# A helical minibinder against a PA2169 family four-helix bundle

Target, a PA2169 family four-helix-bundle protein from Gelidibacter (possibly one domain of it): MKTTLERARQKTNENNIDVLQAIIEKNYDARQGYRKAMMDVQDPELKNFMQQQARQRSNFTNEIDQQIRNLGDTPIENGSMAATLHRTWIDIKTRVASNADETIIEEVIRGEKAKVKEYKDALKNNLLAPQTHNLLQSQLKAIKNTLQDVKHFNAN

Starting design, a 72-residue minibinder: NLAKIILEILQKIFDQLKPLLDFLKQIAKEASDGGGSDSSSFERKLEEAKEGIKPLMEMISFVAKLIQKLNQ

Co-folded model of the target and the binder:
Amino acid sequence: MKTTLERARQKTNENNIDVLQAIIEKNYDARQGYRKAMMDVQDPELKNFMQQQARQRSNFTNEIDQQIRNLGDTPIENGSMAATLHRTWIDIKTRVASNADETIIEEVIRGEKAKVKEYKDALKNNLLAPQTHNLLQSQLKAIKNTLQDVKHFNAN
Amino acid sequence: NLAKIILEILQKIFDQLKPLLDFLKQIAKEASDGGGSDSSSFERKLEEAKEGIKPLMEMISFVAKLIQKLNQ
């Protein structure tokens, strides 16, 4: 028979896991997006930037993976089909664009803005354990820095 | 040349058809097997399918516009 405390802890873990599974999927998608962007941009500084972001997203997925496992579940292993279709659409736009790098920068900005919103929405959850909350807040801060950095490429 | 570009784009769209079909078959199977009991996974896949509609429609619309330019 579960105690009242045990039921509350289980519900909190399930809530945290649901949030983390959604976020890890978005980070798999972002990693694949940055790897594609790295291959497609022509400016060497942009290539290096995209590679760094792909590594950062890999780190995010590893951190989220570990937290999901600490809470007693197994993380999903794949990104989404929707993101694959979106990358195909970006690839098509880039093929016909007069400035491929500018097109890719614009899509990165759009994607990072969406990621900021997704993390902010996740952080509104009142049932996040301190470890989960602090992990997501740290990653959100890094994503906001990425958004600021990529806008500097657009200003140049 | 525009015709070559259109063929390249159609090939990119075509390359996504089998993975998309496989994904849709997965969703259909879960619906048939009474997906209500594992609603979290099924609901995520259904939402993912809805999110994929937008880029598909944009790709189709874009190709249609390029074909119209070919007639000009």

## The site

No binding was measured here: every structure and every outcome below is a computational prediction.

The modelled site lies on helical parts of the target, with I76 and S80 in loops beside them. One edge holds D18, Q21, A22 and E25, and is acidic. The rest runs from M81 to V96 and is mostly greasy, with M81, A82, L85, W89, I92 and V96 broken up by the charged residues D91, K93 and R95.

The binder met this surface with two helices. On helix 1, E8 formed a salt bridge with target R95, I9 and I13 packed against I92, K12 paired with D91, Q16 lay on L85 and T88, and F23 reached M81. On helix 2, E48 sat near E25, E51 paired with K26, P55 covered L85 and H86, and E58, M59 and F62 gathered around W89. This design was the first parent sequence.

## The E25 edge and the W89 face

The first variant carried E48Q/E58L, both on helix 2. It scored above the parent sequence and replaced it. Binder E48 had placed a negative charge close to target E25; Q48 formed a hydrogen bond with E25 instead, and kept its bond to the backbone of M81. At position 58, glutamate had both hydrogen-bonded to and packed on W89, whereas leucine only packed. Relief of the charge clash is a likely reason, though the two swaps were not separated.

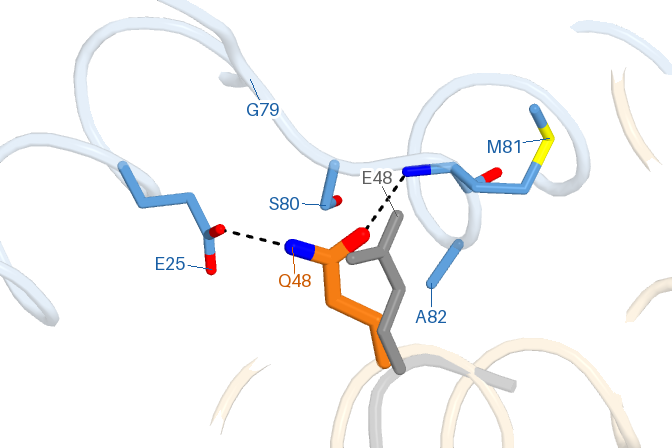
Close-up of E48Q with target residues E25, G79, S80, M81 and A82; the old side chain is gray, the new one orange and the target blue. Throughout, dashed lines are the polar contacts of just the one model drawn; the text counts only contacts that most of the models share.

The next variant combined P19I/F23H on helix 1 with D38S in the loop. It was predicted to be helpful, and all three swaps were carried forward. P19 had made only marginal contact with M81; I19 packed on both M81 and L85. H23 still covered M81, as F23 had, and position 38 had no lasting contact before or after. K12 lost its salt bridge with D91 and I13 its packing on I92, so the gain was not free. The added greasy surface of I19 is the plainest explanation.

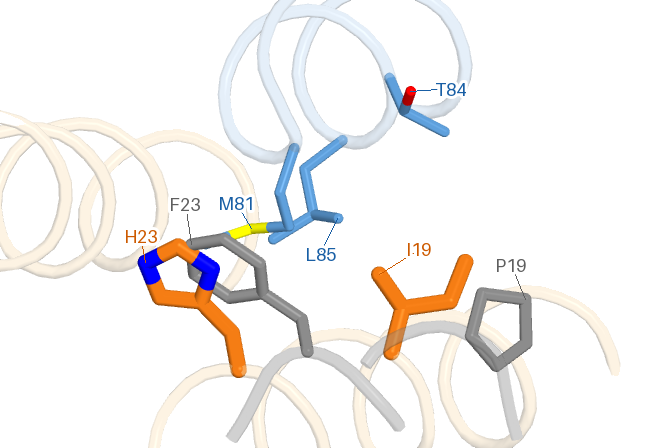
Close-up of P19I and F23H with target residues M81, T84 and L85.

K12A/Q48I/L58F/M59N came next. This variant was predicted to be very harmful, and the parent sequence stayed. In the parent, K12 packed on I92, Q48 hydrogen-bonded to E25 and S80, L58 covered W89, and M59 spanned L85, T88, W89 and I92. The model could not place the variant reliably, so its new contacts are unknown. M59N put a polar side chain into a largely greasy patch, which may have contributed, but any of the four could be responsible.

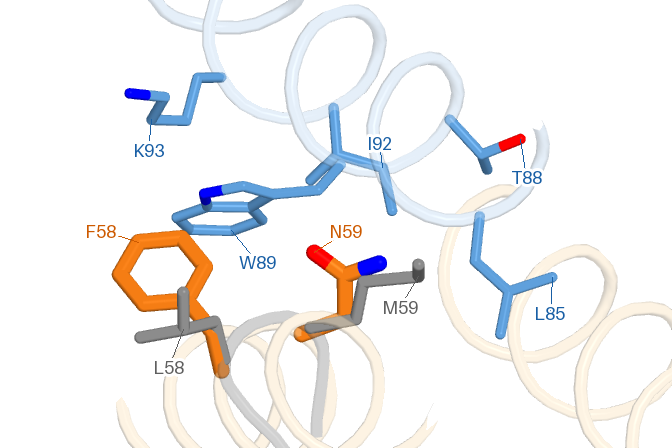
Close-up of M59N and L58F, with the variant laid onto the earlier design's pose, and target residues L85, T88, W89, I92 and K93.

## The surface from S80 to W89

One variant joined I19E on helix 1 to Q48G/G52R on helix 2. It scored far below the parent sequence, which was kept. I19 had packed on M81 and L85, Q48 had bonded to E25 and S80, and G52 lay beside A82 and L85 with little contact. No trustworthy pose came back. A charged glutamate is a poor match for M81 and L85, so I19E is a reasonable suspect, but not a proven one.

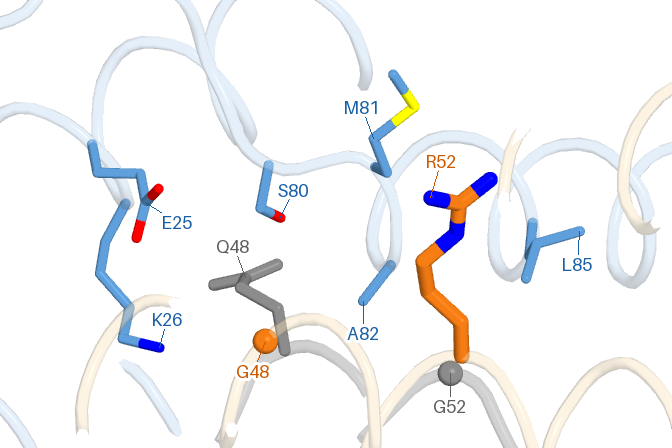
Close-up of Q48G and G52R with target residues E25, K26, S80, M81, A82 and L85.

I9V/I19T/E51R was tried on the same parent sequence. It was expected to hurt binding badly and was dropped. I9 had packed on I92, I19 on M81 and L85, and E51 had paired with K26. Again the prediction gave no dependable interface to inspect. E51R would bring a positive charge toward K26, a plausible source of repulsion, while I19T would shrink a greasy contact; the variant cannot tell these apart.

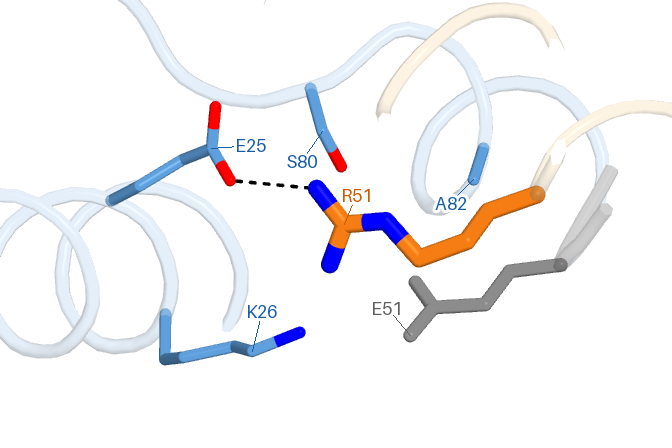
Close-up of E51R with target residues E25, K26, S80 and A82.

The next variant held Q16H/G52F/L58W/F62L. It was predicted to destabilize the complex strongly, so the parent sequence stood. Q16 had packed on L85 and T88 and hydrogen-bonded to T88; L58 had covered W89; F62 had packed on W89, I92 and V96. Where these side chains went is unclear, as the model did not settle on a pose. Three of the swaps introduced larger or aromatic groups, and crowding is one possible cause.

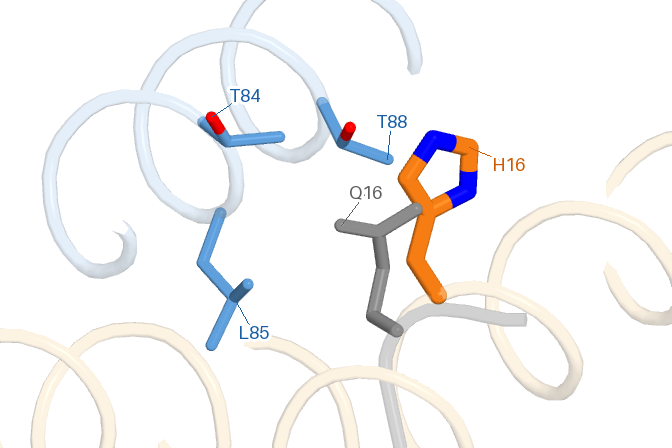
Close-up of Q16H, with the variant laid onto the earlier design's pose, and target residues T84, L85 and T88.

Q16M/S40G/P55L/L58R followed. It scored level with the parent sequence, and none of its swaps was kept. M16 still packed on L85 and T88 without the hydrogen bond to T88, and G40 gave up a hydrogen bond to D18. L55 held L85 and H86 and added W89, while R58 still lay on W89. The salt bridge between E51 and K26 disappeared. The wider reach of L55 may have offset losses elsewhere, though the contacts cannot show that balance.

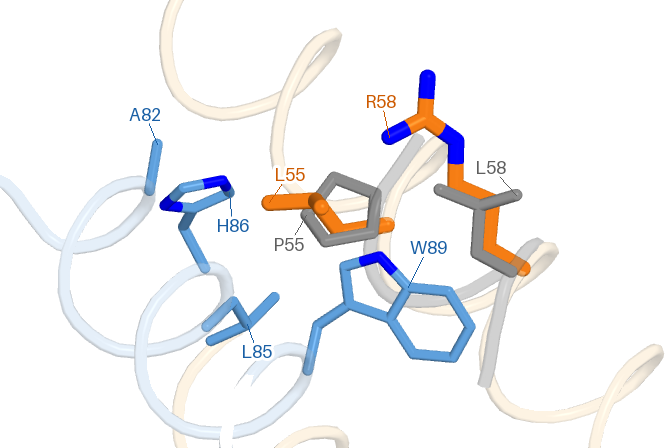
Close-up of P55L and L58R with target residues A82, L85, H86 and W89.

## The W89, I92 and V96 face

E8R/S40K/L58M/F62L touched both helices. This variant was predicted to be far worse than the parent sequence and went no further. E8 had paired with R95; R8 instead put like charges close together. K40 did form a salt bridge with D18, and M58 still covered W89, but L62 kept only W89 where F62 had also packed on I92 and V96. Repulsion at R95 and the smaller side chain at position 62 both fit the result, and neither was tested alone.

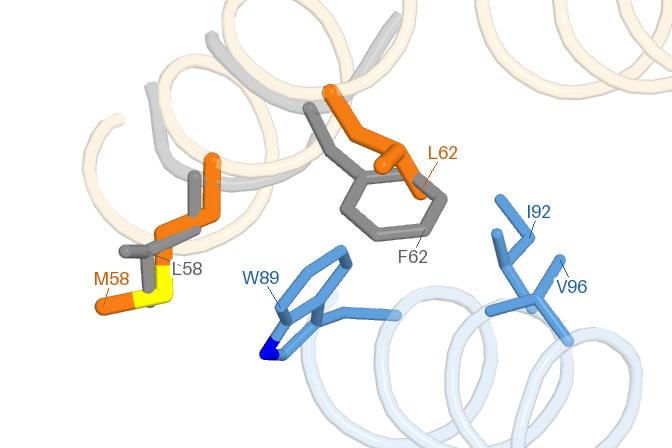
Close-up of F62L and L58M with target residues W89, I92 and V96.

A further variant brought L20A/S40G/E51F/F62L together. Its score fell far below that of the parent sequence, which remained in place. L20 had packed on M81, S40 had bonded to D18, E51 had paired with K26, and F62 had covered W89, I92 and V96. The variant's own pose was too uncertain to read. L20A and F62L both trade a larger greasy side chain for a smaller one, so lost packing is a fair inference.

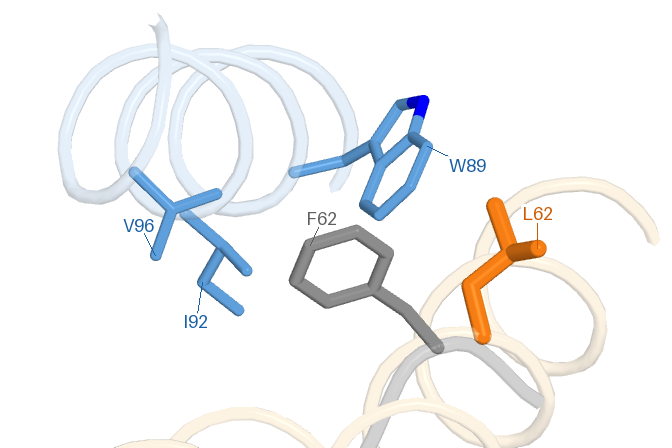
Close-up of F62L, with the variant laid onto the earlier design's pose, and target residues W89, I92 and V96.

## From L85 to R95

K12R/R44K swapped one positive residue for another on each helix. It was nonetheless expected to hurt greatly, and the parent sequence was retained. R12 gained a salt bridge with D91 and packed on T88, but gave up I92. R44 had only grazed the target around Q21, A22, E25 and I76, and K44 had no lasting contact. I5 also left R95, and E51 lost K26. These changes do not fully explain so large a drop, especially with a salt bridge gained.

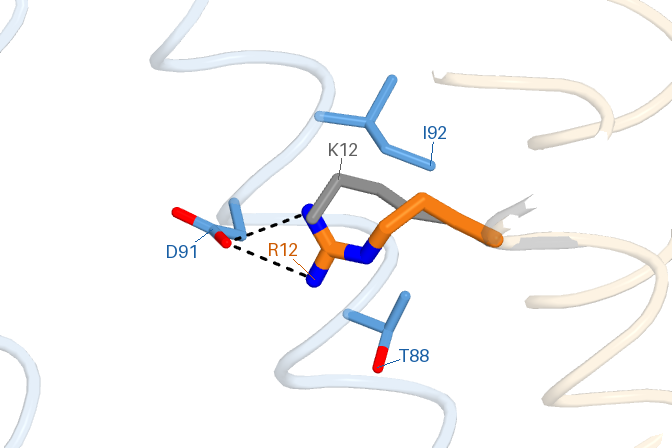
Close-up of K12R with target residues T88, D91 and I92.

I5Q/Q16Y changed helix 1 alone. It was predicted to be strongly harmful, leaving the parent sequence as it was. I5 had packed on R95, and Q16 had lain on L85 and T88 with a hydrogen bond to T88. The model offered no reliable picture of the new interface. Tyrosine is much bulkier than glutamine, so it may not fit against L85 and T88, but I5Q could also have done the damage.

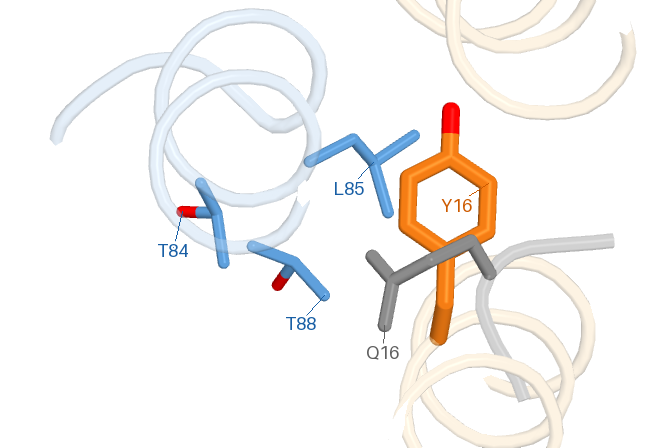
Close-up of Q16Y with target residues T84, L85 and T88.

The following variant paired S37K in the loop with P55L on helix 2. It was predicted to stabilize the complex, and K37 and L55 joined the parent sequence. L55 packed on L85, H86 and W89, where P55 had reached only L85 and H86. E51 exchanged its salt bridge with K26 for packing on A82. Position 37 had no lasting target contact in either form, so the extra greasy contact from L55 is the likelier source of the gain, although S37K was never tested apart from it.

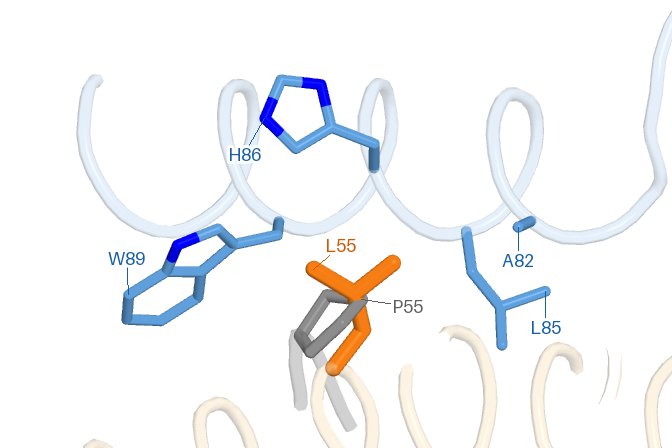
Close-up of P55L with target residues A82, L85, H86 and W89.

I5Y/Q16L was then built on that sequence. It scored below the parent sequence and was not adopted. Y5 looked good locally: it packed on R95 and V96 and hydrogen-bonded to the backbone of I92. L16 kept L85 and T88 without the hydrogen bond. Elsewhere, I19 lost M81 and L85, and M59 lost L85, while L56 gained L85. The lost packing around L85 and M81 probably outweighed the local gains.

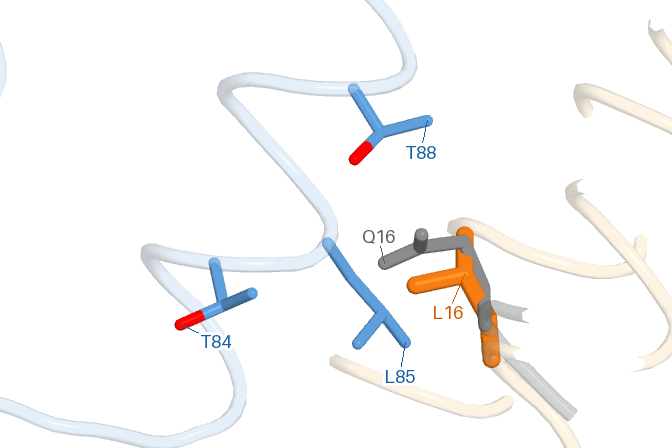
Close-up of Q16L with target residues T84, L85 and T88.

## D18, E25 and their neighbours

H23F/R44W put an aromatic residue on each helix. It was predicted to be harmful, and H23 and R44 stayed. F23 packed on M81 just as H23 had. W44 moved from A22 to E25, and nearby Q48 lost its hydrogen bond to E25 and its packing on S80, while its bond to the target backbone shifted from M81 to A82. The bulk of tryptophan may have disturbed Q48, but the two swaps were tested only together.

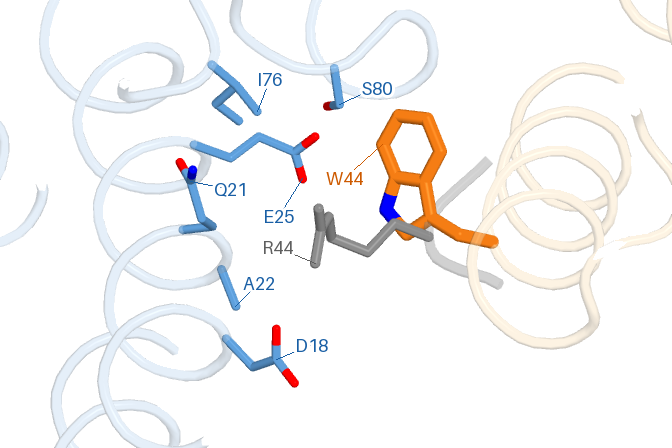
Close-up of R44W with target residues D18, Q21, A22, E25, I76 and S80.

S40A/L70Y was a smaller change to helix 2. It was predicted to be harmless, with no real difference from the parent sequence, which was kept. S40 had hydrogen-bonded to D18; A40 lay near D18 with very little contact. Position 70 had no lasting contact with either residue. The simplest inference is that the hydrogen bond to D18 added little.

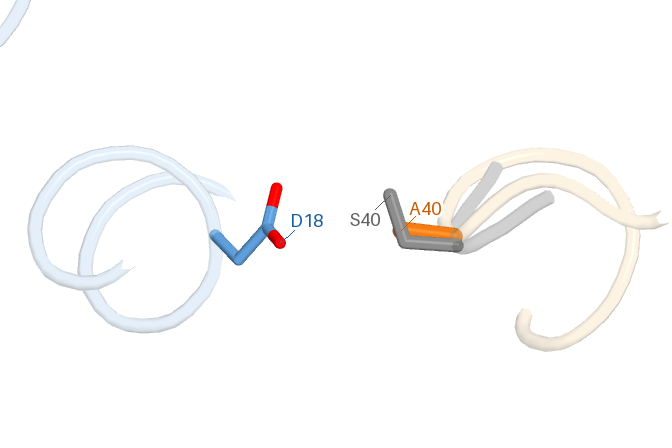
Close-up of S40A with target residue D18.

Q48N/A49K/L55D/L58V changed much of helix 2 at once. It scored far below the parent sequence and was discarded. Q48 had bonded to E25 and the backbone of M81, A49 had lain close to M81, L55 had packed on L85, H86 and W89, and L58 had covered W89. No firm interface was predicted for the variant. L55D puts a charge where greasy packing had been, a likely problem, though one of several.

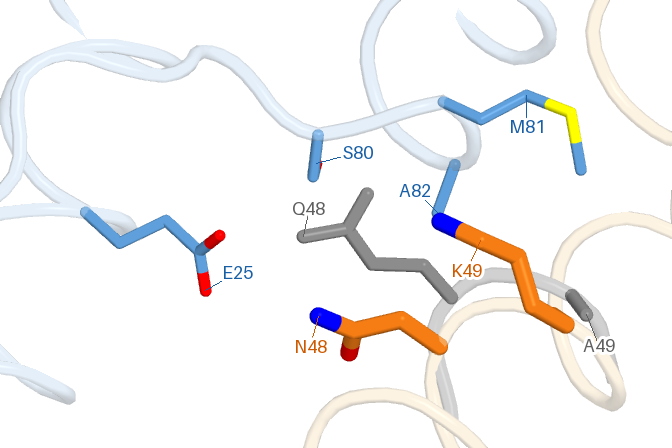
Close-up of Q48N and A49K with target residues E25, S80, M81 and A82.

## Along helix 1, and across to helix 2

Q16S/S40A/S41Y/M57K came next. It was expected to help, and all four swaps entered the parent sequence. S16 kept L85 but lost T88, while K12 now packed on T88 and I92 and I5 added V96. A40 packed on D18 in place of the former hydrogen bond. Y41 and K57 had no lasting target contact, and Q48 lost its bond to the backbone of M81. The small serine may have made room for its neighbours, but the gain belongs to the set.

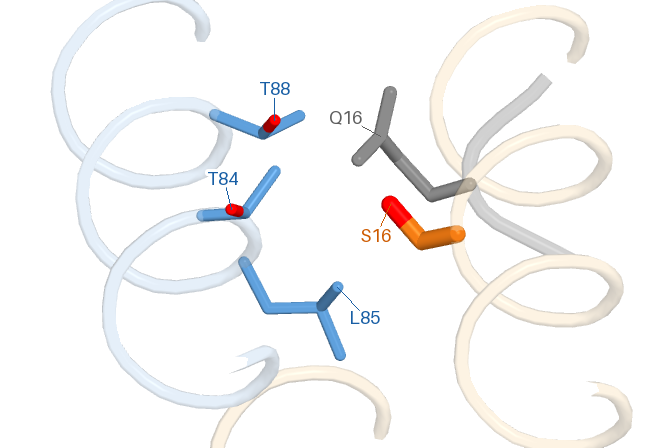
Close-up of Q16S with target residues T84, L85 and T88.

E8W/G52F/L58D was tested against this updated sequence. It was predicted to destabilize the complex severely, and the parent sequence was unchanged. W8 packed on I92 and R95 but ended the salt bridge E8 had made with R95. F52 gained packing on M81 and L85, and D58 still touched W89. Meanwhile I5 lost R95, K12 lost I92 and I19 lost L85. Losing the negative charge opposite R95 is one plausible reason.

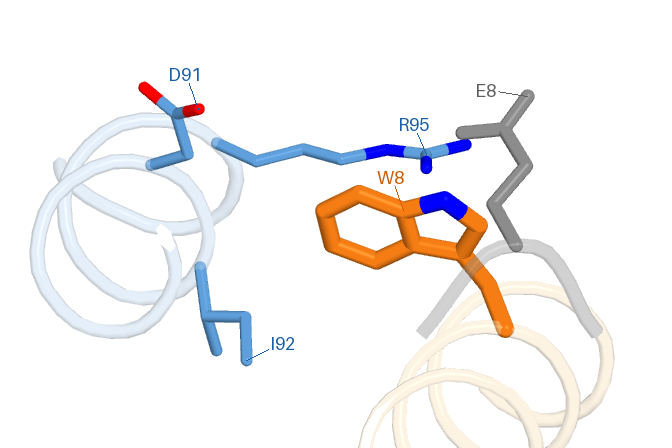
Close-up of E8W with target residues D91, I92 and R95.

R44M/M59I changed two helix 2 contacts. It scored far below the parent sequence, so R44 and M59 remained. M44 still packed on A22 but could not keep the salt bridge R44 had formed with E25. I59 held W89 and I92 but lost L85 and T88. Q48 also lost S80 and A82, and F62 lost K93. The missing charge pair and the shorter reach at position 59 both fit the drop.

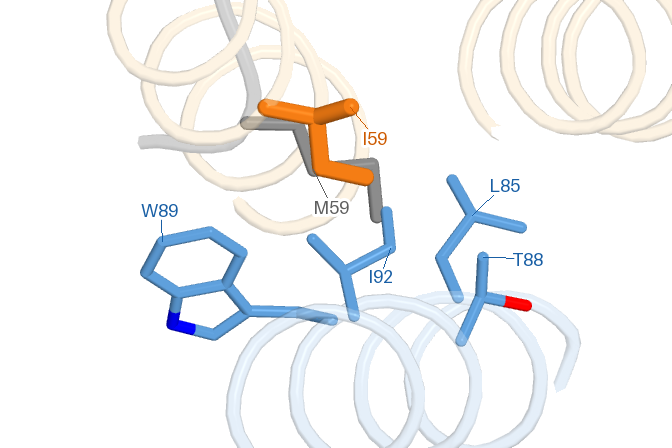
Close-up of M59I with target residues L85, T88, W89 and I92.

## The final design

The best design was therefore the sequence set by Q16S/S40A/S41Y/M57K, on top of E48Q/E58L, P19I/F23H/D38S and S37K/P55L. It scored far above the starting design, with a confidently predicted interface.

Final design: NLAKIILEILQKIFDSLKILLDHLKQIAKEASDGGGKSSAYFERKLEQAKEGIKLLKLMISFVAKLIQKLNQ

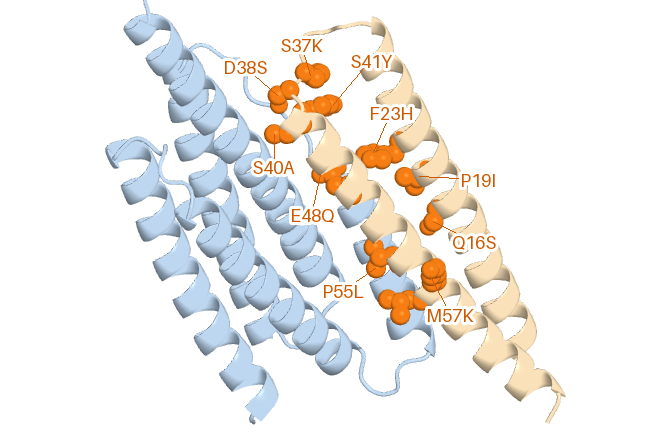
The whole final complex, with the target in pale blue, the binder in pale orange, and the side chains that differ from the start as orange spheres.

## What this target wants from a binder

The predictions favor a greasy core with charges matched at its edges. On helix 2, L55, L58, M59 and F62 cover the surface from L85 through W89 to V96. Leucine at 55 appeared in two improved parents, while aspartate there came with a large loss. F62L appeared only in variants that fell far, always with other swaps, so phenylalanine is the safer choice. Position 58 is less clear: leucine served well and arginine was once tolerated, but the other replacements all came in poor combinations.

On helix 1, I5, I9, I19 and L20 supply greasy contacts. Polar or charged replacements at 5 and 19 accompanied large losses. Position 16 seems to prefer a modest side chain: serine came with a gain and methionine was neutral, while histidine and tyrosine came with large losses. Its hydrogen bond to T88 looks dispensable.

At the edges, the predictions favor a negative E8 opposite R95, R44 beside E25, and an uncharged Q48 that can hydrogen-bond to E25. Every replacement of E8 or R44 lowered the score, but never in isolation. A hydrogen bond to D18 seems optional, since alanine at 40 did no evident harm.

What to avoid is a like charge facing E25 or R95, a charge buried against M81 or L85, and a large side chain in place of G52, though that last warning rests on combined swaps. A new contact is no guarantee either: K12R, I5Y and E8W each gained one in variants that scored worse overall.